# Reading a nanobody interface on flavorubredoxin

Our target was the anaerobic nitric oxide reductase flavorubredoxin from Clostridiaceae, possibly just one domain of it: MDPAGYEVVPEAPSPIPSESATPMNTEMPTYVCTVCGYVYDPVAGDPDNGVDPGTPWEEVPSDWTCPLCGVGKDQFEQN

Our starting binder was a nanobody of 113 residues: QVQLQESGGGLVQAGGSLRLSCAASGNTSSIKNMGWYRQAPGKEREFVAAIDKRGIIGYADSVKGRFTISRDNAKNTVYLQMNSLKPEDTAVYYCASDARDYWGQGTQVTVSS

The two are predicted to dock like this:
Amino acid sequence: MDPAGYEVVPEAPSPIPSESATPMNTEMPTYVCTVCGYVYDPVAGDPDNGVDPGTPWEEVPSDWTCPLCGVGKDQFEQN
Amino acid sequence: QVQLQESGGGLVQAGGSLRLSCAASGNTSSIKNMGWYRQAPGKEREFVAAIDKRGIIGYADSVKGRFTISRDNAKNTVYLQMNSLKPEDTAVYYCASDARDYWGQGTQVTVSS
């Protein structure tokens, strides 16, 4: 609170008004299913389907399918 | 070993709402996800929404913001709340589990203009 006056507008304009674009992390990028929006996050993997945590997209088996909607890797795009 | 039963379909006017239910029975502890697909006459079956056992949810772009999937683990049931319905949402809606491995018989949703 600023007791100096009610005119203090939080200059939130954009406290980093460029949206805080989360920088794209190219070391282990996420991939998104274009059909259902499921996000493959390499940190989490997909262990129920045999993809361990820490598996980069390139190491995910070519026959792996989206755990939500069942489409193949060819329907995914890098986020 | 998994059986899926849809309910809640029917006729509704455009702009209206409908809630579908899908109850699972049989070996339900093995289910990794449950979801909804739909098929309009003359079209291929398309994904609508799904939720997995961790609560991660996906939607087709055409239904985002209008449809909400939810789950009641105690009942082994998922729900699809469909709001702001449009005539193009008219289809047979199918429940599926484990993406496309097990299917219900379908429930008709008809949205009149």

Residues are numbered sequentially along each chain, not by an antibody scheme. Every structure and effect described here came from computer prediction, not measurement.

The site lay in the target's loops, at Val35, Cys36, Asp48, Asn49 and the stretch from Cys66 to Gly70. The nanobody met it with all three CDRs and two framework residues: Tyr37 hydrogen-bonded to the backbone of target Cys69, and Phe47 rested on target Val35, Cys36 and Cys69. In CDR2, Lys53 formed a salt bridge with target Asp48.

Each design made replacements in the best nanobody so far, which we will call the template, and was compared with it.

## 1. G58Y + R100Y

We begin with two tyrosines. In CDR2, Gly58 had only grazed target Cys36 and Leu68, while in CDR3, Arg100 had hydrogen-bonded to the backbone of target Cys69. The pair was predicted to impair binding severely. No reliable pose emerged, so there were no new contacts to read. A ring may not have fitted where glycine had been, but we cannot assign the damage to either replacement.

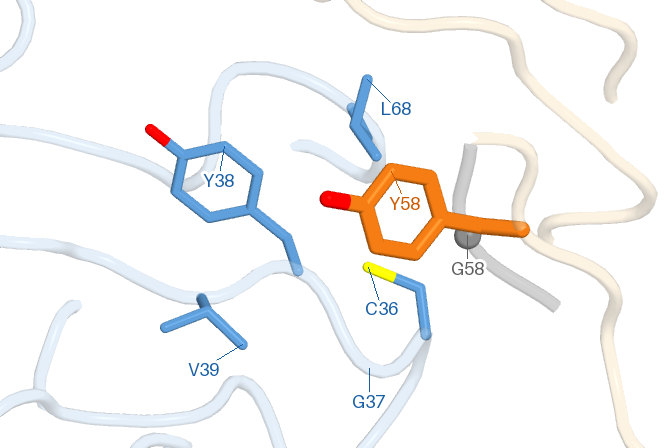
G58Y beside target Cys36, Gly37, Tyr38, Val39 and Leu68, with the old side chain in gray, the new one in orange and the target's residues in blue. In every panel, a dashed line is a polar contact in that particular model; the discussion ignores those that don't recur across predictions.

## 2. Y59S

Tyr59, in CDR2, had shared a backbone-to-backbone hydrogen bond with target Cys36. Serine here was predicted to be harmful. That bond survived, as main-chain bonds can, but over in CDR3, Ala99 and Arg100 both lost contact with target Cys69. Perhaps the ring had helped to set the angle at which the nanobody sat.

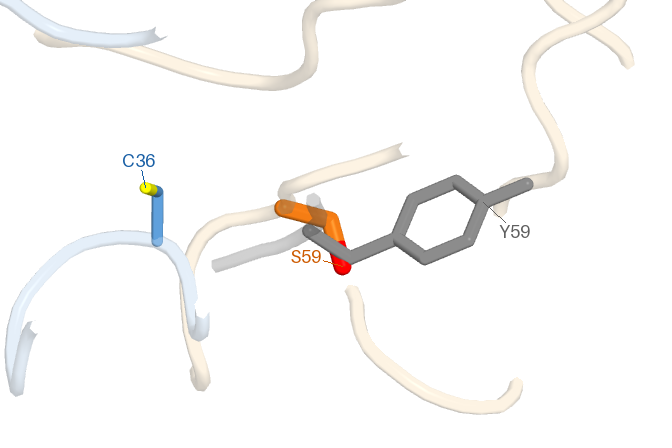
Y59S with target Cys36.

## 3. N33Y

Now to CDR1, where Asn33 had donated a hydrogen bond to the backbone of target Pro67. Tyrosine was predicted to impair binding greatly, and the complex could not be modelled with confidence. A short side chain reaching the target's backbone implies a close approach, so the ring was probably too large.

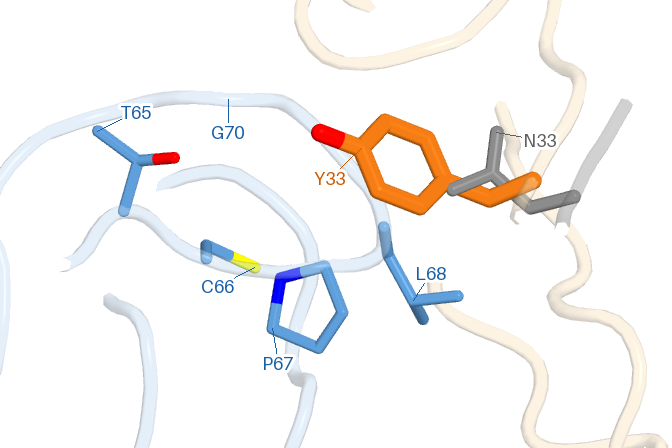
N33Y near target Thr65, Cys66, Pro67, Leu68 and Gly70.

## 4. K32H

Next door, Lys32 had made hydrogen bonds to the backbone of target Asp48 and to target Asn49. The prediction for histidine was impaired binding, again without a dependable pose. Histidine is shorter, stiffer and mostly uncharged, so it likely could not stand in for a flexible, positive lysine beside an acidic loop.

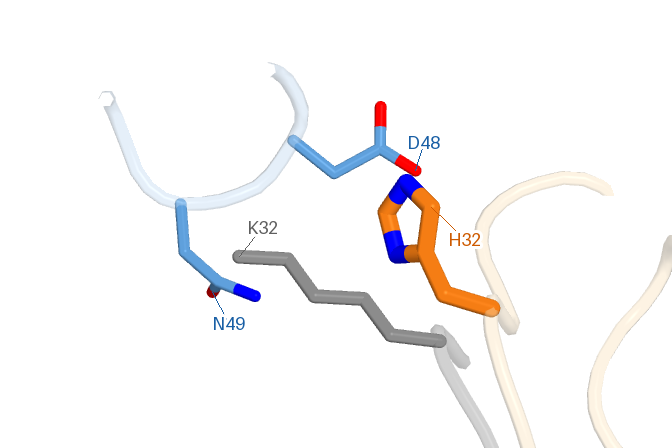
K32H with target Asp48 and Asn49.

## 5. I51L

Ile51, in CDR2, had made only glancing contact with target Leu68. Its isomer leucine was predicted to be harmless, though no better, and the template stayed. The contact remained just as faint, suggesting that this side chain did little at the interface.

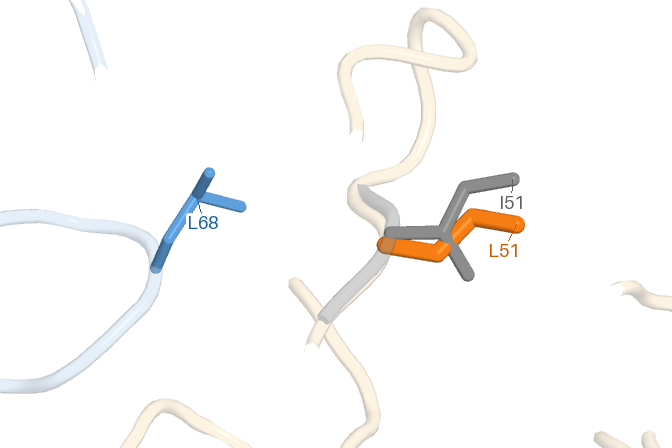
I51L with target Leu68.

## 6. N33S + I57T

Here two side chains became smaller. Asn33 in CDR1 had bonded to the backbone of target Pro67, and Ile57 in CDR2 had brushed target Leu68. Together, the replacements were predicted to improve binding, and both entered the template. Ser33 kept the hydrogen bond, and Thr57 stayed at the fringe of Leu68. Serine may have made the same bond with less crowding, although this design alone could not separate the two effects.

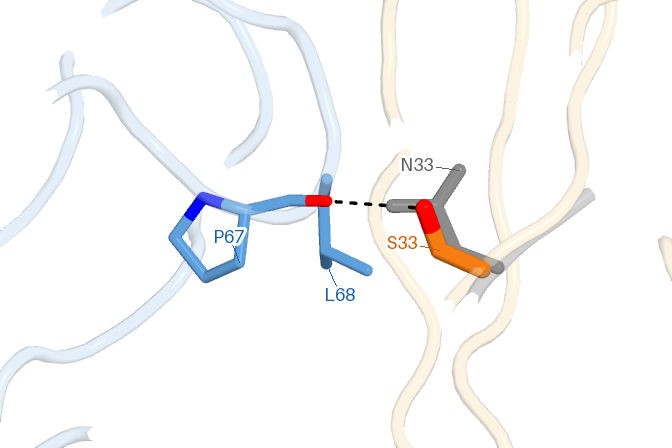
N33S with target Pro67 and Leu68.

## 7. K32R + A50I

In the new template, Lys32 lay against target Asp48 as well as bonding to its backbone and to Asn49. Ala50, in CDR2, nestled against target Leu68. Enlarging both was predicted to be very harmful, and the nanobody found no convincing placement. Arginine kept the charge but had a broader tip, and isoleucine added branched bulk where a methyl group already reached the target. Either could have spoiled the fit.

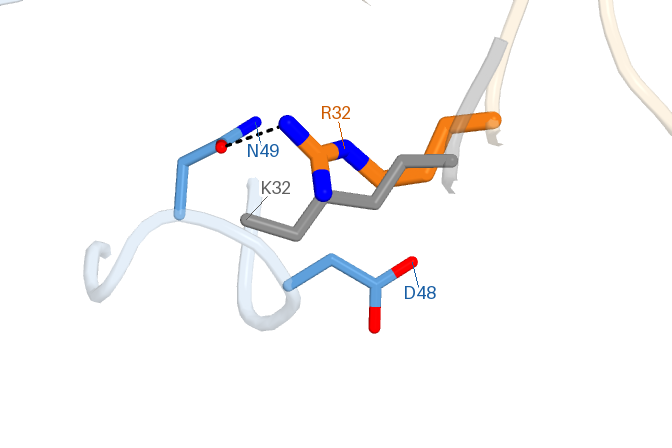
K32R with target Asp48 and Asn49.

## 8. D52N

Asp52, in CDR2, had also rested against target Leu68. Swapping its carboxylate for an amide was predicted to impair binding sharply. Yet Asn52 rested on Leu68 too, so the contacts did not explain the result. One possibility is that the negative charge had helped organize the nanobody's own loops, which carried several basic residues.

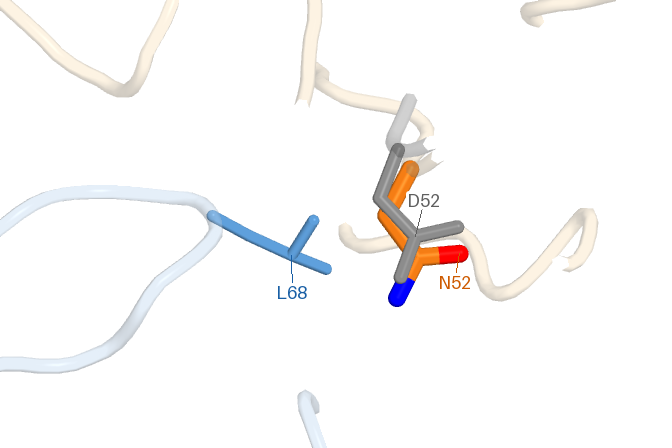
D52N with target Leu68.

## 9. K32Y + I51E

This design exchanged Lys32, which had held target Asp48 and Asn49, along with Ile51, which had skimmed target Leu68. The combination was predicted to be harmful. Tyr32 lay against target Pro67 and made neither of lysine's hydrogen bonds, while Glu51 hardly met Leu68. The missing bonds were a plausible cause, given the histidine result, but the glutamate may have contributed.

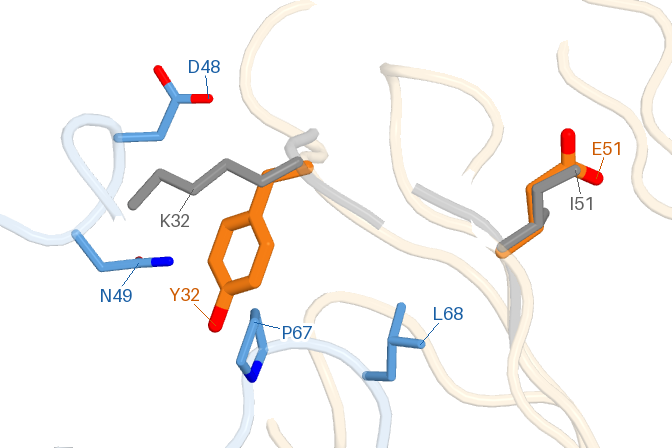
K32Y + I51E with target Asp48, Asn49, Pro67 and Leu68.

## 10. A50M

We return to Ala50, this time alone, with its methyl group against target Leu68. With methionine, binding was predicted to be badly impaired, and no trustworthy pose was found. Methionine is flexible and chemically suited to a leucine neighbor, so the likely problem was space. That reading would also fit the earlier design containing Ile50.

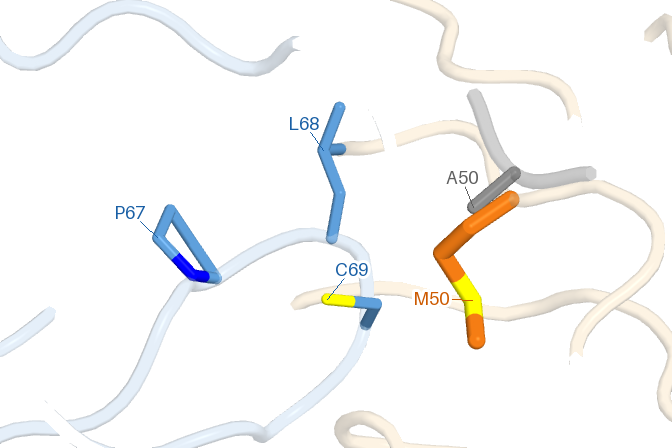
A50M near target Pro67, Leu68 and Cys69.

## 11. R54H

Arg54, in CDR2, had made only a passing contact with target Tyr38. Histidine was predicted to be helpful, and it joined Ser33 and Thr57 in the template. His54 formed a hydrogen bond to target Asp48, which the nanobody's Lys32 and Lys53 already engaged. The shorter side chain apparently placed a donor where that acidic residue could use it.

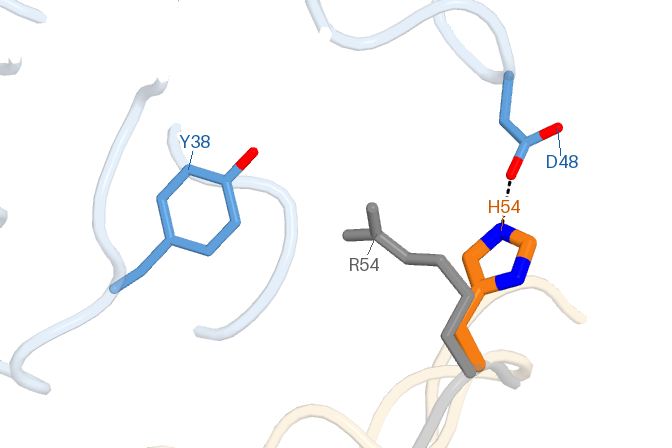
R54H with target Tyr38 and Asp48.

## 12. S33P

Ser33 had preserved the CDR1 hydrogen bond to the backbone of target Pro67. Putting proline in its place was predicted to impair binding. Pro33 scarcely reached Pro67, and the neighboring Lys32 lost its hold on target Asp48 and Asn49. Proline has no hydrogen bond donor and restricts the backbone, so it probably both removed a bond and reshaped the loop.

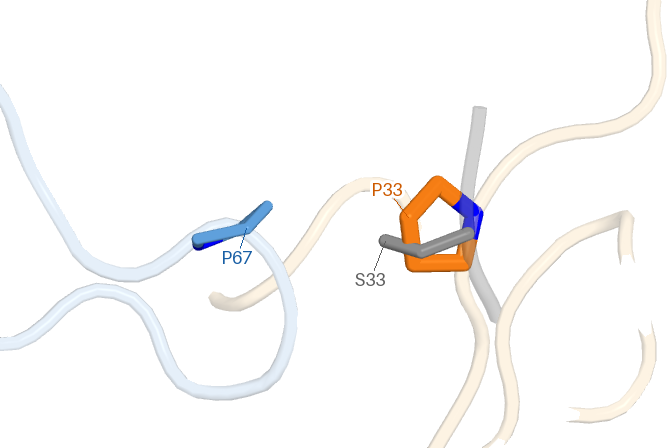
S33P with target Pro67.

## 13. D52Y

In this template, Asp52 touched target Leu68 only lightly. Tyrosine was predicted to do great harm to binding. Notice that its own contacts looked attractive: it hydrogen-bonded to target Asp48 and lay across Pro67 and Leu68. However, the nanobody's Lys32 lost both of its hydrogen bonds. The ring may have displaced the lysine, and, like asparagine, it removed a negative charge that may have mattered in itself.

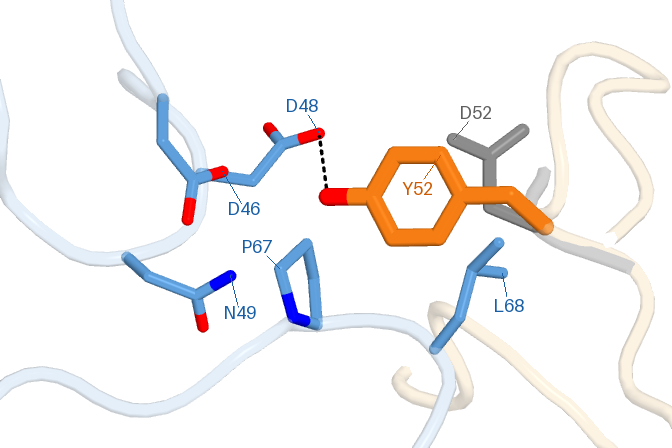
D52Y among target Asp46, Asp48, Asn49, Pro67 and Leu68.

## 14. I51S

Ile51 still sat at the edge of target Leu68. A small, polar serine was predicted to leave binding about unchanged, and isoleucine was retained. Ser51 made the same marginal contact. As with leucine, the target seemed largely indifferent, although that tells us little about the stability of the nanobody itself.

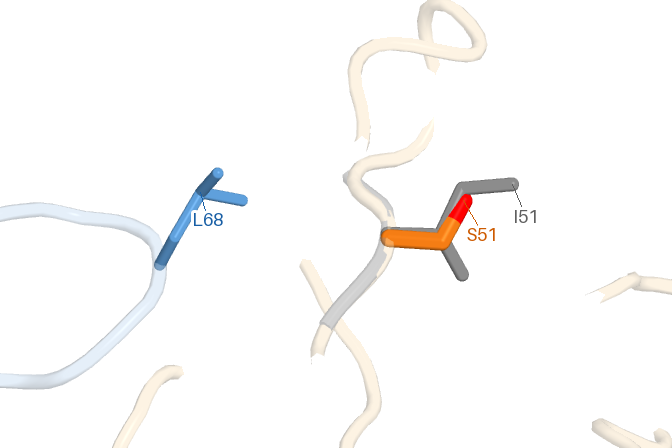
I51S with target Leu68.

## 15. S33T

Back in CDR1, Ser33 had bonded to the backbone of target Pro67, and threonine offered the same hydroxyl with an extra methyl group. This replacement was predicted to be harmful. Thr33 kept the bond and even added contact with target Leu68. In a tight space, that extra contact may have amounted to crowding.

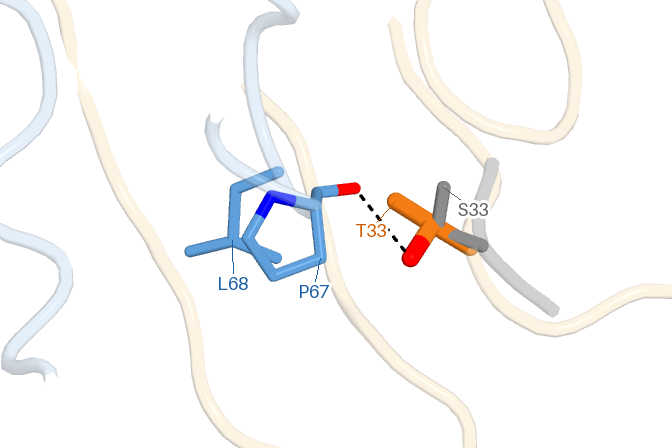
S33T with target Pro67 and Leu68.

## 16. S33N

This design restored the original asparagine in place of Ser33, the partner of target Pro67, while keeping His54 and Thr57. Binding was predicted to be strongly impaired. Asn33 still bonded to the backbone of Pro67, so the bond alone could not explain the difference; serine's compactness was the likelier advantage. The reversal showed that serine mattered in this template, and suggested that it had contributed to the gain from N33S + I57T.

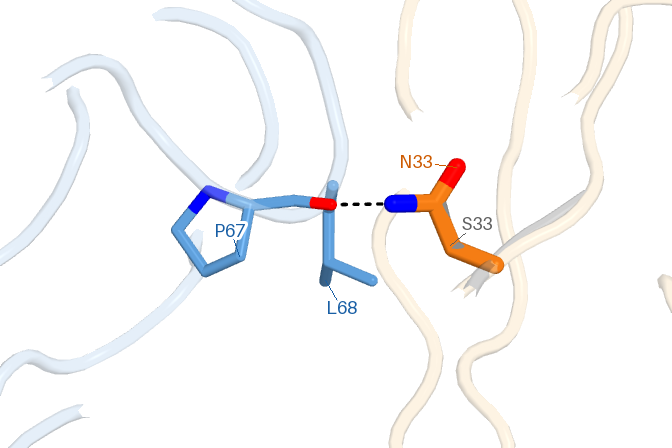
S33N with target Pro67 and Leu68.

## 17. R100G

Arg100, in CDR3, had hydrogen-bonded to the backbone of target Cys69. Removing its side chain was predicted to improve binding, and this design became the template. Gly100 made no consistent contact with the target, so no new interaction accounted for the gain. Glycine may have let the loop settle more comfortably, or spared it the cost of pinning down a long, charged side chain.

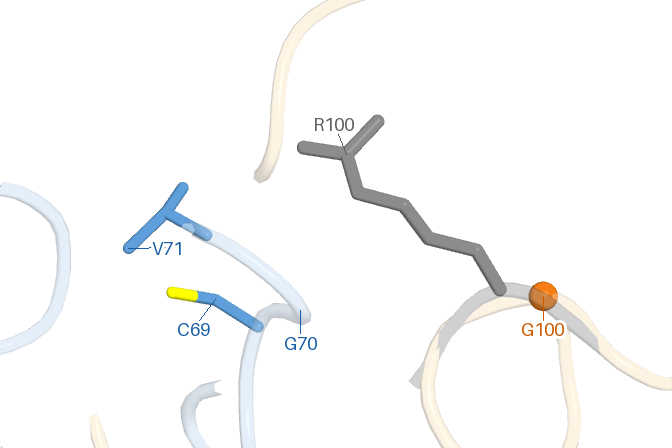
R100G near target Cys69, Gly70 and Val71.

## What this target wants

The best design overall carried N33S + R54H + I57T + R100G. It was predicted to bind far better than the starting nanobody, and its interface was modelled with confidence.

Its sequence was: QVQLQESGGGLVQAGGSLRLSCAASGNTSSIKSMGWYRQAPGKEREFVAAIDKHGITGYADSVKGRFTISRDNAKNTVYLQMNSLKPEDTAVYYCASDAGDYWGQGTQVTVSS

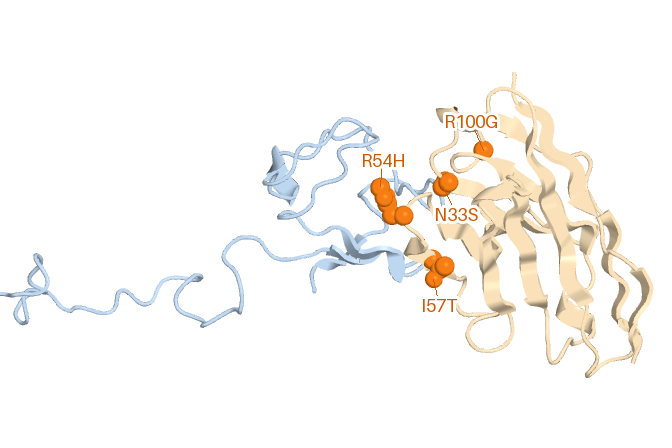
The whole final complex, with the target in pale blue, the nanobody in pale orange and the side chains that differ from the start as orange spheres.

So what did the predictions favor? Around target Asp48 and Asn49, they favored well-placed donors and positive charge, supplied by the nanobody's Lys32, Lys53 and His54. Every design that replaced Lys32 or broke its bonds was predicted to bind less well.

Against target Pro67 and Leu68, they favored small residues: serine at binder position 33 to bond with the backbone, alanine at 50, and aspartate at 52, where even the similar asparagine fared poorly.

Around target Val35, Cys36 and Cys69, the interface rested on the nanobody's Tyr37, Phe47, Tyr59 and Ala99. Of these, only Tyr59 was varied, and its ring was preferred to serine. Glycine was favored over arginine at binder position 100, position 51 tolerated leucine or serine, and Thr57 was never tested alone.

The predictions argued against added bulk at binder positions 33, 50 and 52, against proline at 33, and against giving up the charge at 32 or 52. They favored a close, uncrowded fit that preserved the hydrogen bonds of Lys32 and Ser33, even when a larger side chain offered more contact.